User: The target is a bacterial bifunctional deaminase-reductase C-terminal domain-containing protein from Oscillospiraceae.

Target sequence: MDTMTRPYTICYLNVSAECHIDGDFGRLPEAAPATEIFRQRWLDMYADATIYGAVTMALFTAGRVVELPKAKHTYSCEDYAAPCETCRYYVCISPDGGIAYDSPTIEVRSRGVHGIIHVLTEDISDDYLEYLREQGISYIFCGKEKLDPVLMMEKLYSKFGIKKAIISGGAYADWTLLPHGLIDEIKTMLVPVVDGDPHSNTLFKRFEGDESQPVALSLADVERVEGDGLMITYKPKNVREN

Starting minibinder: MDVEKLTVKDLEKMDQDQKMEAVEIMTAQSAEDPGAEFRFGFKKLKALLKSVKNPKYRKATSDLLGEML

Computed backbone of the complex, before any changes:
Amino acid sequence: MDTMTRPYTICYLNVSAECHIDGDFGRLPEAAPATEIFRQRWLDMYADATIYGAVTMALFTAGRVVELPKAKHTYSCEDYAAPCETCRYYVCISPDGGIAYDSPTIEVRSRGVHGIIHVLTEDISDDYLEYLREQGISYIFCGKEKLDPVLMMEKLYSKFGIKKAIISGGAYADWTLLPHGLIDEIKTMLVPVVDGDPHSNTLFKRFEGDESQPVALSLADVERVEGDGLMITYKPKNVREN
Amino acid sequence: MDVEKLTVKDLEKMDQDQKMEAVEIMTAQSAEDPGAEFRFGFKKLKALLKSVKNPKYRKATSDLLGEML
Repeated sequence: MDTMTRPYTICYLNVSAECHIDGDFGRLPEAAPATEIFRQRWLDMYADATIYGAVTMALFTAGRVVELPKAKHTYSCEDYAAPCETCRYYVCISPDGGIAYDSPTIEVRSRGVHGIIHVLTEDISDDYLEYLREQGISYIFCGKEKLDPVLMMEKLYSKFGIKKAIISGGAYADWTLLPHGLIDEIKTMLVPVVDGDPHSNTLFKRFEGDESQPVALSLADVERVEGDGLMITYKPKNVREN
Repeated sequence: MDVEKLTVKDLEKMDQDQKMEAVEIMTAQSAEDPGAEFRFGFKKLKALLKSVKNPKYRKATSDLLGEML
């Protein structure tokens, strides 16, 4: 009997020395060798899914929905699995919808073709559910009005067979999982640059009003890589039994 | 045009034809050099995605961002 209840999940990001994730520091040639190792090791992990927050997901989909036609049908709060031949997924955490898709799949040249799973709360409109079905997008309900991350990860495993997942930001999406013990590893490639941009995001950011506490880590590994990079692996001490 | 040296401020001054040319050059470089997208810069690509209007070039810019994400 398989005892797994959720994906083994790795928070995997390329970071500046101050742990910025989205500055322009990658433009410096000093970042390139370690970044290439980071990129290749992402491919080597061959995760069943990569999980993103809404801001990140919008960057490589069709952006944000401005206006949708009224739905022709009424939909129950039952999860929907669209056909997917690859059984590999990009997962969009956007409980209130709002992401536009123009294809049932996303193809990234280096990573191949992935289906799409959109994570929702039950208070979503029928307009958006019909839109997702028309675009061939799978969706799961994970809470009534507030996202339930434990349920989300359980459904990714039980309904889609996702056993290994990567989460790669944004900063709030990473935090969505962390205090619930849903991240098994935090693995970063620290590249030898300082970003310095006061507007860049860090690896994790807690939501305003979220009362979750800081999370302690155990150091599992430090690897110096070519190009003055450090690949650092932490394991959160609050990890849920899997 | 040297797409690696362009800044976000430079992009604000460019017209649509210049932005589309930048995307064409970036796409060609990306095809020849895996990982070149990181040298273009995340914020520059985001700014380009927000300001290019032509859907084909928006898609191409999105694809470049996908290689980084």

Model: Every structure and binding outcome here is a computational prediction, not a measurement.

User: Suppose the binder receives K43R+M68Q. Its Lys43 contacts target Asp24, Asp197 and Ser200, while Met68 grazes target Arg111. What happens?

Model: Predicted binding weakens sharply, and no reliable pose emerges. Arginine may fit the lysine's polar site poorly despite keeping the charge, though either mutation could be responsible.

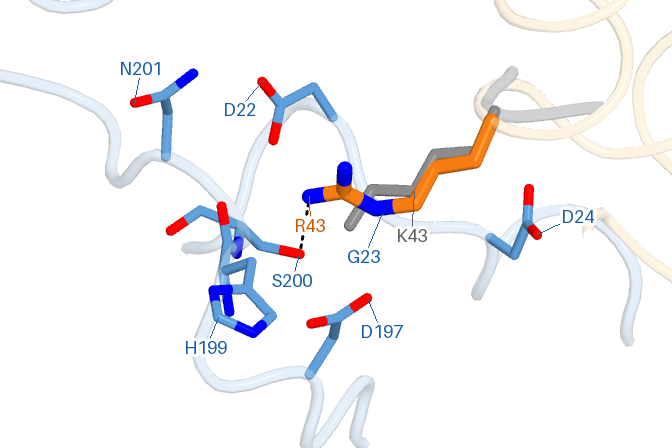
K43R near target Asp24, Asp197 and Ser200, with the old side chain gray, the new orange and target residues blue. Here and below, any dashes link polar atoms that lie close in one sampled model; the text counts only contacts that most of the models share.

User: Does S30D+F38L keep, gain or lose binding? Ser30 hydrogen-bonds to target Arg109, and Phe38 rests on target Thr35.

Model: It is expected to lose heavily, with no dependable placement. Aspartate may not reproduce serine's bonding geometry, or leucine may cover Thr35 less well.

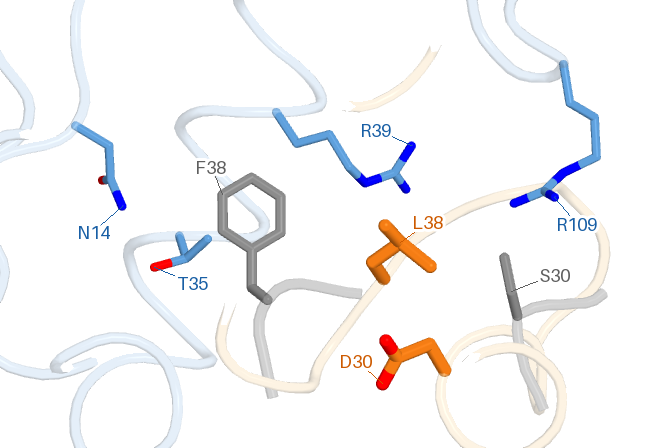
S30D+F38L overlaid on the parent's pose, near target Thr35 and Arg109.

User: Does F38H+G66Q reduce binding? Phe38 meets target Thr35; Gly66, in helix 5, skims target Phe60 and Val108.

Model: Yes, predicted binding falls. His38 keeps Thr35 and adds a backbone bond to target Arg27, while Gln66 lies against Phe60 and Val108. However, binder Leu69 loses packing against target Tyr52, Thr56 and Leu59, suggesting that glutamine displaces the binder's tail.

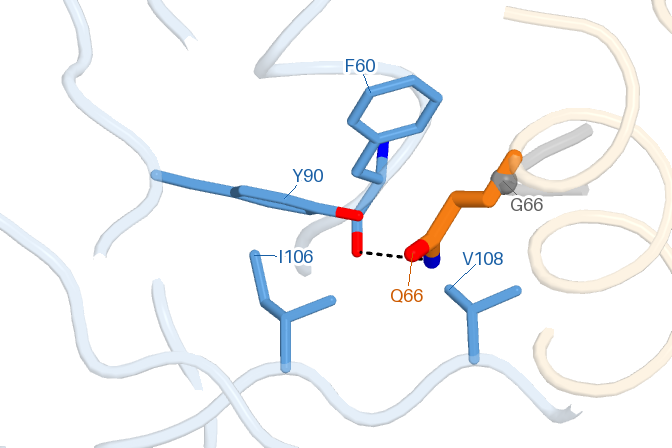
G66Q beside target Phe60 and Val108.

User: What would F40W+E67K do? Phe40 brushes target Arg27; Glu67 lies against target Val108 and hydrogen-bonds to Arg109 and Ser110 of that chain.

Model: Modelled binding drops steeply, leaving no trustworthy pose. Lysine cannot accept hydrogen bonds as glutamate does and may repel Arg109, though tryptophan's bulk could contribute.

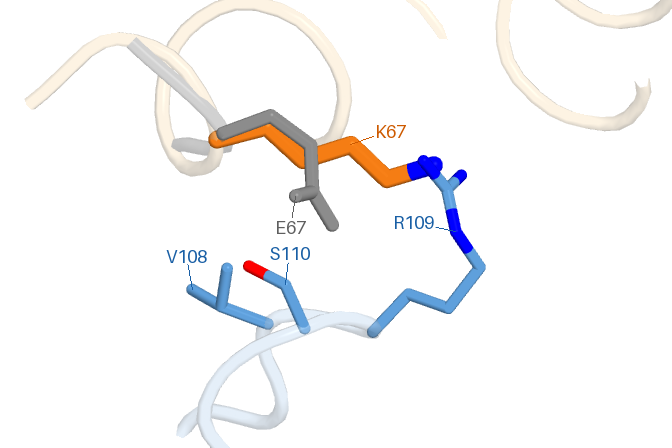
E67K overlaid on the parent's pose, near target Val108, Arg109 and Ser110.

User: Is E37R+F40L expected to keep, gain or lose binding? In helix 3, Glu37 forms a salt bridge with target Arg109, and Phe40 hardly reaches the target.

Model: A large loss is expected, and the binder's placement becomes uncertain. Turning an attractive charge pair into a repulsive one is a plausible cause.

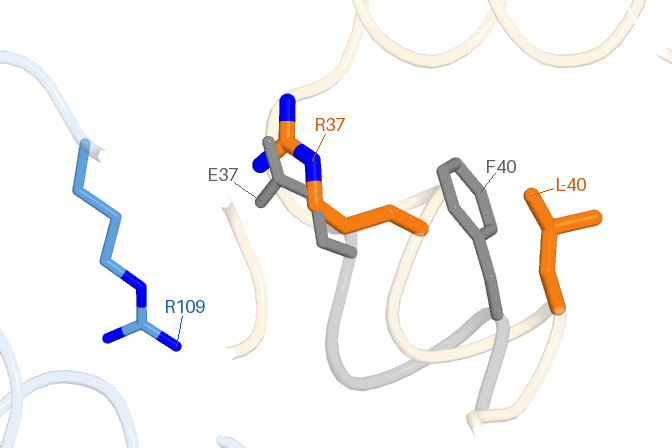
E37R+F40L with target Arg109.

User: Does L6I+F42D reduce binding? Loop residue Leu6 grazes target Arg27; Phe42, in helix 4, sits against target Asp22 and Leu59.

Model: Yes, a reduction is predicted. Ile6 makes no lasting contact. Asp42 bonds to the backbone of target Gly23 but leaves Leu59 and puts negative charge beside Asp22, probably a poor exchange.

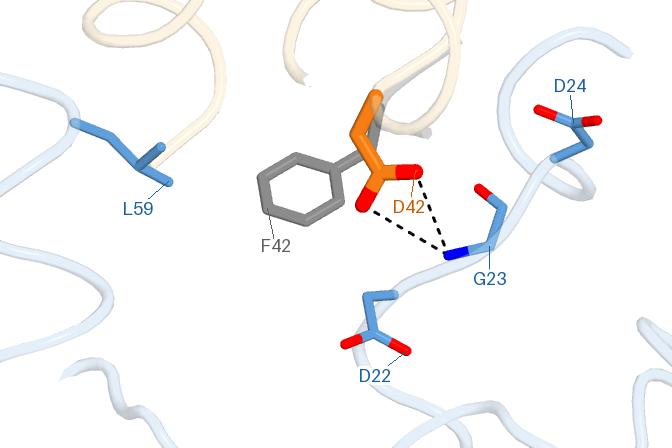
F42D among target Asp22, Gly23 and Leu59.

User: Suppose E37Y+S62V is introduced. Glu37 pairs with target Arg109, and Ser62 hydrogen-bonds to the target backbone at Leu59 and Thr61. What follows?

Model: Computed binding weakens. Tyr37 bonds to target Arg39 and Val62 touches target Phe60, but these apparently cannot replace the salt bridge and backbone bonds.

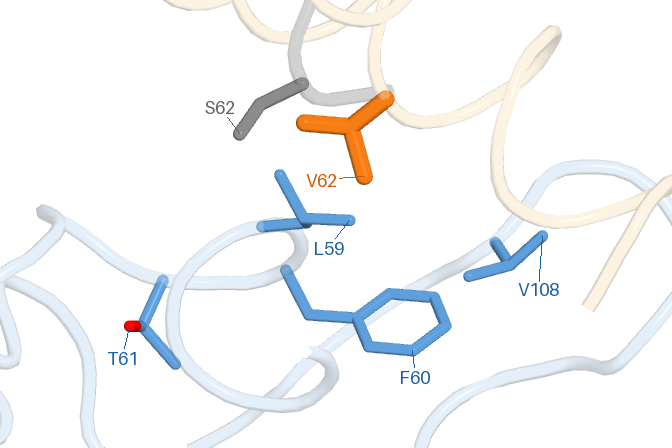
S62V near target Leu59, Phe60 and Thr61.

User: Would E37Y+F38R keep, gain or lose binding? These neighbors normally contact target Arg109 and Thr35, respectively.

Model: It is predicted to lose binding. Arg38 keeps Thr35 and pairs with target Glu36, but approaches the target's positive Arg39, which Tyr37 only brushes. Both Tyr37 variants sacrifice the Arg109 salt bridge, a possible shared cause.

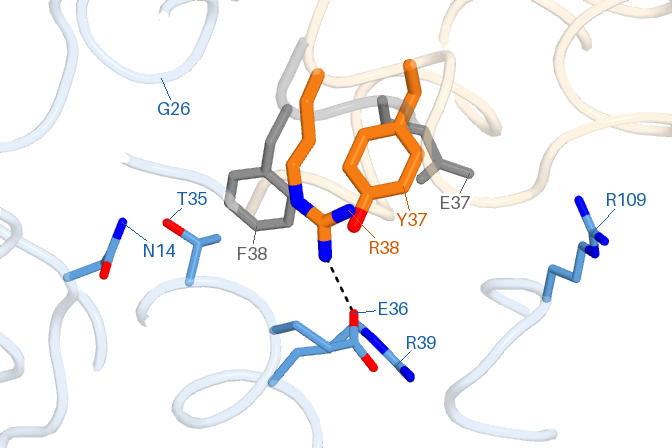
E37Y+F38R near target Thr35, Glu36, Arg39 and Arg109.

User: Does F42Y+G66A reduce binding? Phe42 contacts target Asp22, Asp24 and Leu59; Gly66 scarcely reaches target Phe60 and Val108.

Model: No, predicted binding increases, and this replaces the starting design as the parent. Tyr42 preserves those contacts, Ala66 settles against Phe60 and Val108, and binder Leu65 now meets Leu59. A methyl group may fill the gap and steady the helix without glutamine's bulk, though neither mutation is tested alone.

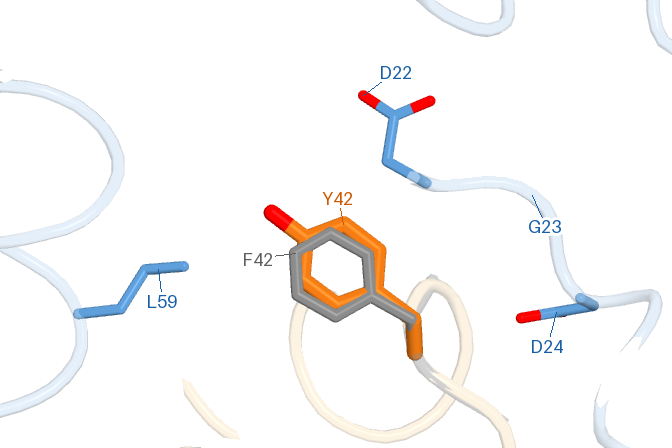
F42Y beside target Asp22, Asp24 and Leu59.

User: What happens with T61I+L65F in helix 5? Binder Thr61 has no consistent partner, and Leu65 leans on target Leu59.

Model: Modelled binding improves, so both mutations carry forward. Ile61 still lacks a partner, and Phe65 keeps Leu59. Binder Ser62 and Glu67 gain contacts with target Phe60 and Arg111, respectively, while binder Lys46 leaves Leu59. The helix may seat better, but the contacts offer no clear explanation.

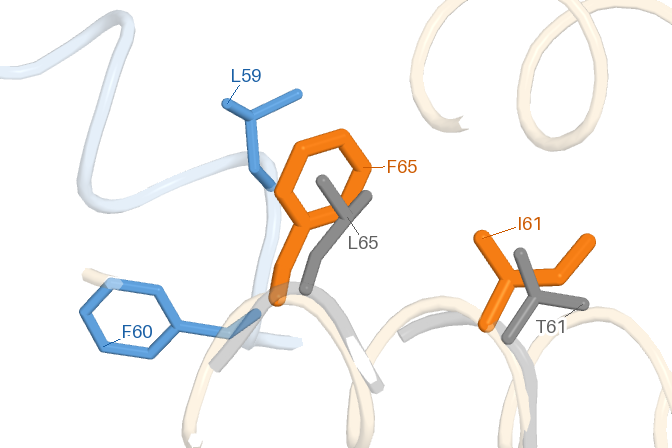
T61I+L65F with target Leu59 and Phe60.

User: Should K44R+S62N keep, gain or lose binding? Lys44 grazes target Asp24; Ser62 now bonds to the target's Leu59 backbone and touches its Phe60.

Model: A gain is expected, making this the parent. Arg44 forms a salt bridge with Asp24 and lies against target Arg27 despite their like charges. Asn62 keeps serine's contacts and also bonds to the target's Thr61 backbone. Longer reach may help at either position.

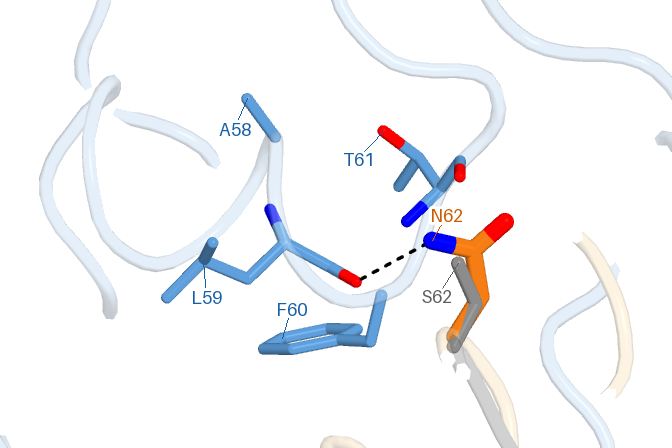
S62N beside target Leu59, Phe60 and Thr61.

User: Does R39E+F65M reduce binding? Binder Arg39 skims target Gly26 and Arg27, while Phe65 rests on target Leu59.

Model: Yes, predicted binding falls greatly. Glu39 bonds through its backbone to Arg27 and Met65 keeps Leu59, but the pose shifts, and binder Leu6, Ser30 and Asn62 lose hydrogen bonds. That wider disturbance probably outweighs the new bond.

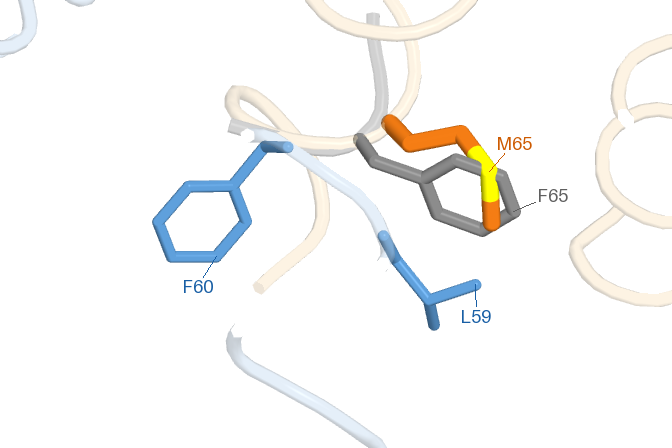
F65M near target Leu59 and Phe60.

User: Suppose G35P+E67R is introduced. Loop residue Gly35 brushes target Arg39, and Glu67 bonds to target Arg109 and Ser110. How does binding respond?

Model: It is predicted to weaken drastically, with no credible pose. As with lysine, positive charge at 67 may clash with Arg109, though proline could also distort the binder's loop.

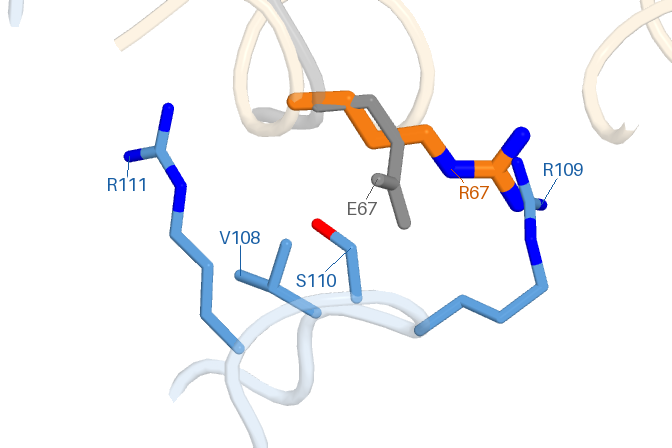
E67R overlaid on the parent's pose, near target Arg109, Ser110 and Arg111.

User: Does S30T+N62H keep, gain or lose binding? Ser30 bonds to target Arg109, and Asn62 to the target backbone at Leu59 and Thr61.

Model: A loss is expected. His62 retains those backbone bonds and adds packing, whereas Thr30 hardly reaches Arg109. The missing bonds at 30 seem the likelier cause, perhaps because branched threonine fits helix 2 poorly.

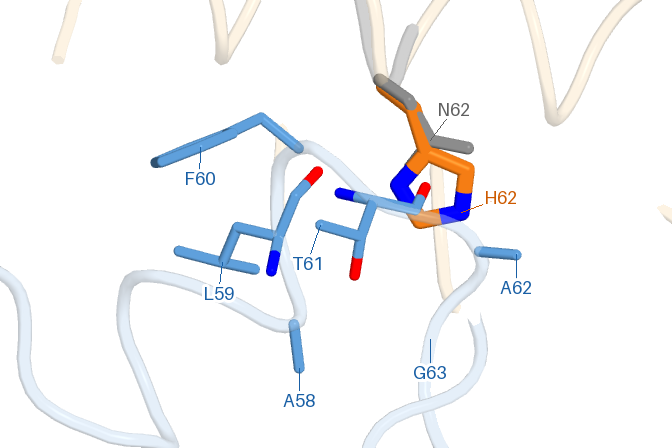
N62H beside target Leu59, Phe60 and Thr61.

User: Does E67P+L69G reduce binding? Glu67 engages target Arg109 and Ser110; terminal Leu69 nestles against target Thr56, Leu59 and Phe60.

Model: Yes, computed binding drops severely. Pro67 touches target Val108, and Gly69 makes backbone bonds to target Tyr52 and Arg111, but glutamate's hydrogen bonds and leucine's packing disappear. Either loss could matter, as could proline's disruption of the helix.

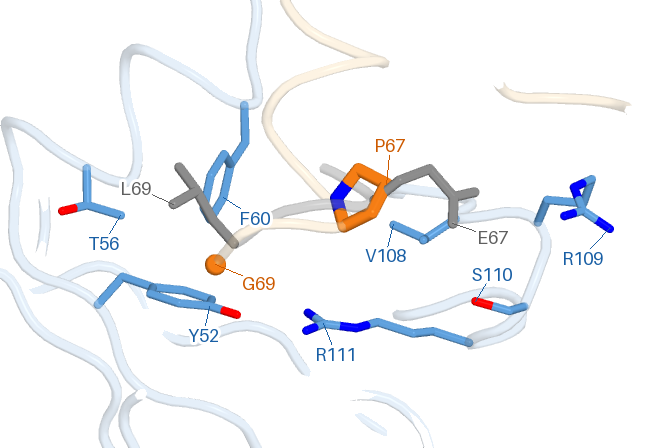
E67P+L69G near target Tyr52, Phe60, Val108 and Arg111.

User: What would G41A+M68F do? Loop residue Gly41 lightly touches target Asp24 and Arg27, and Met68 grazes target Arg111.

Model: Predicted binding becomes far weaker, without a reliable pose. Such faint contacts do not explain it; the turn into helix 4 may need glycine, or position 68 may tolerate replacement poorly.

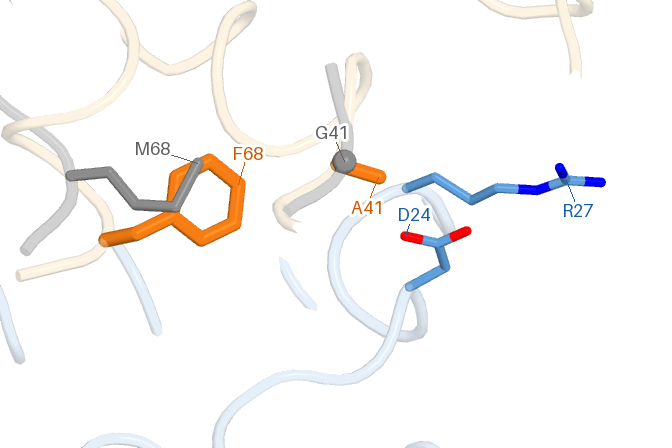
G41A+M68F with target Asp24 and Arg27.

User: Which design is best overall, and what does this target want?

Model: The best carries F42Y+K44R+T61I+S62N+L65F+G66A. Its interface is confidently modelled, and its predicted binding is far better than the start's.

Final sequence: MDVEKLTVKDLEKMDQDQKMEAVEIMTAQSAEDPGAEFRFGYKRLKALLKSVKNPKYRKAINDLFAEML

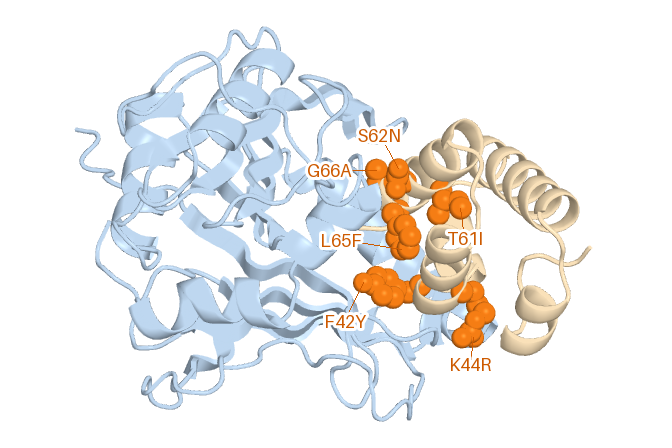
The whole final complex, with the target pale blue, the binder pale orange and mutated side chains as orange spheres.

The predictions favor covering the target's hydrophobic Leu59, Phe60 and Val108 with aromatic rings at binder positions 42 and 65, a small alanine at 66 and leucine at 69. Around that patch, they favor matched polar groups: binder Ser30, Glu37 and Glu67 facing target Arg109, binder Lys43 and Arg44 pairing with target Asp197 and Asp24, and binder Asn62 bonding to the target's backbone.

Because the mutations come in pairs, individual preferences remain inferences. The predictions argue against positive charge at 37 or 67, negative charge at 42, stripping the tail's side-chain contacts, and adding contacts at the expense of established ones.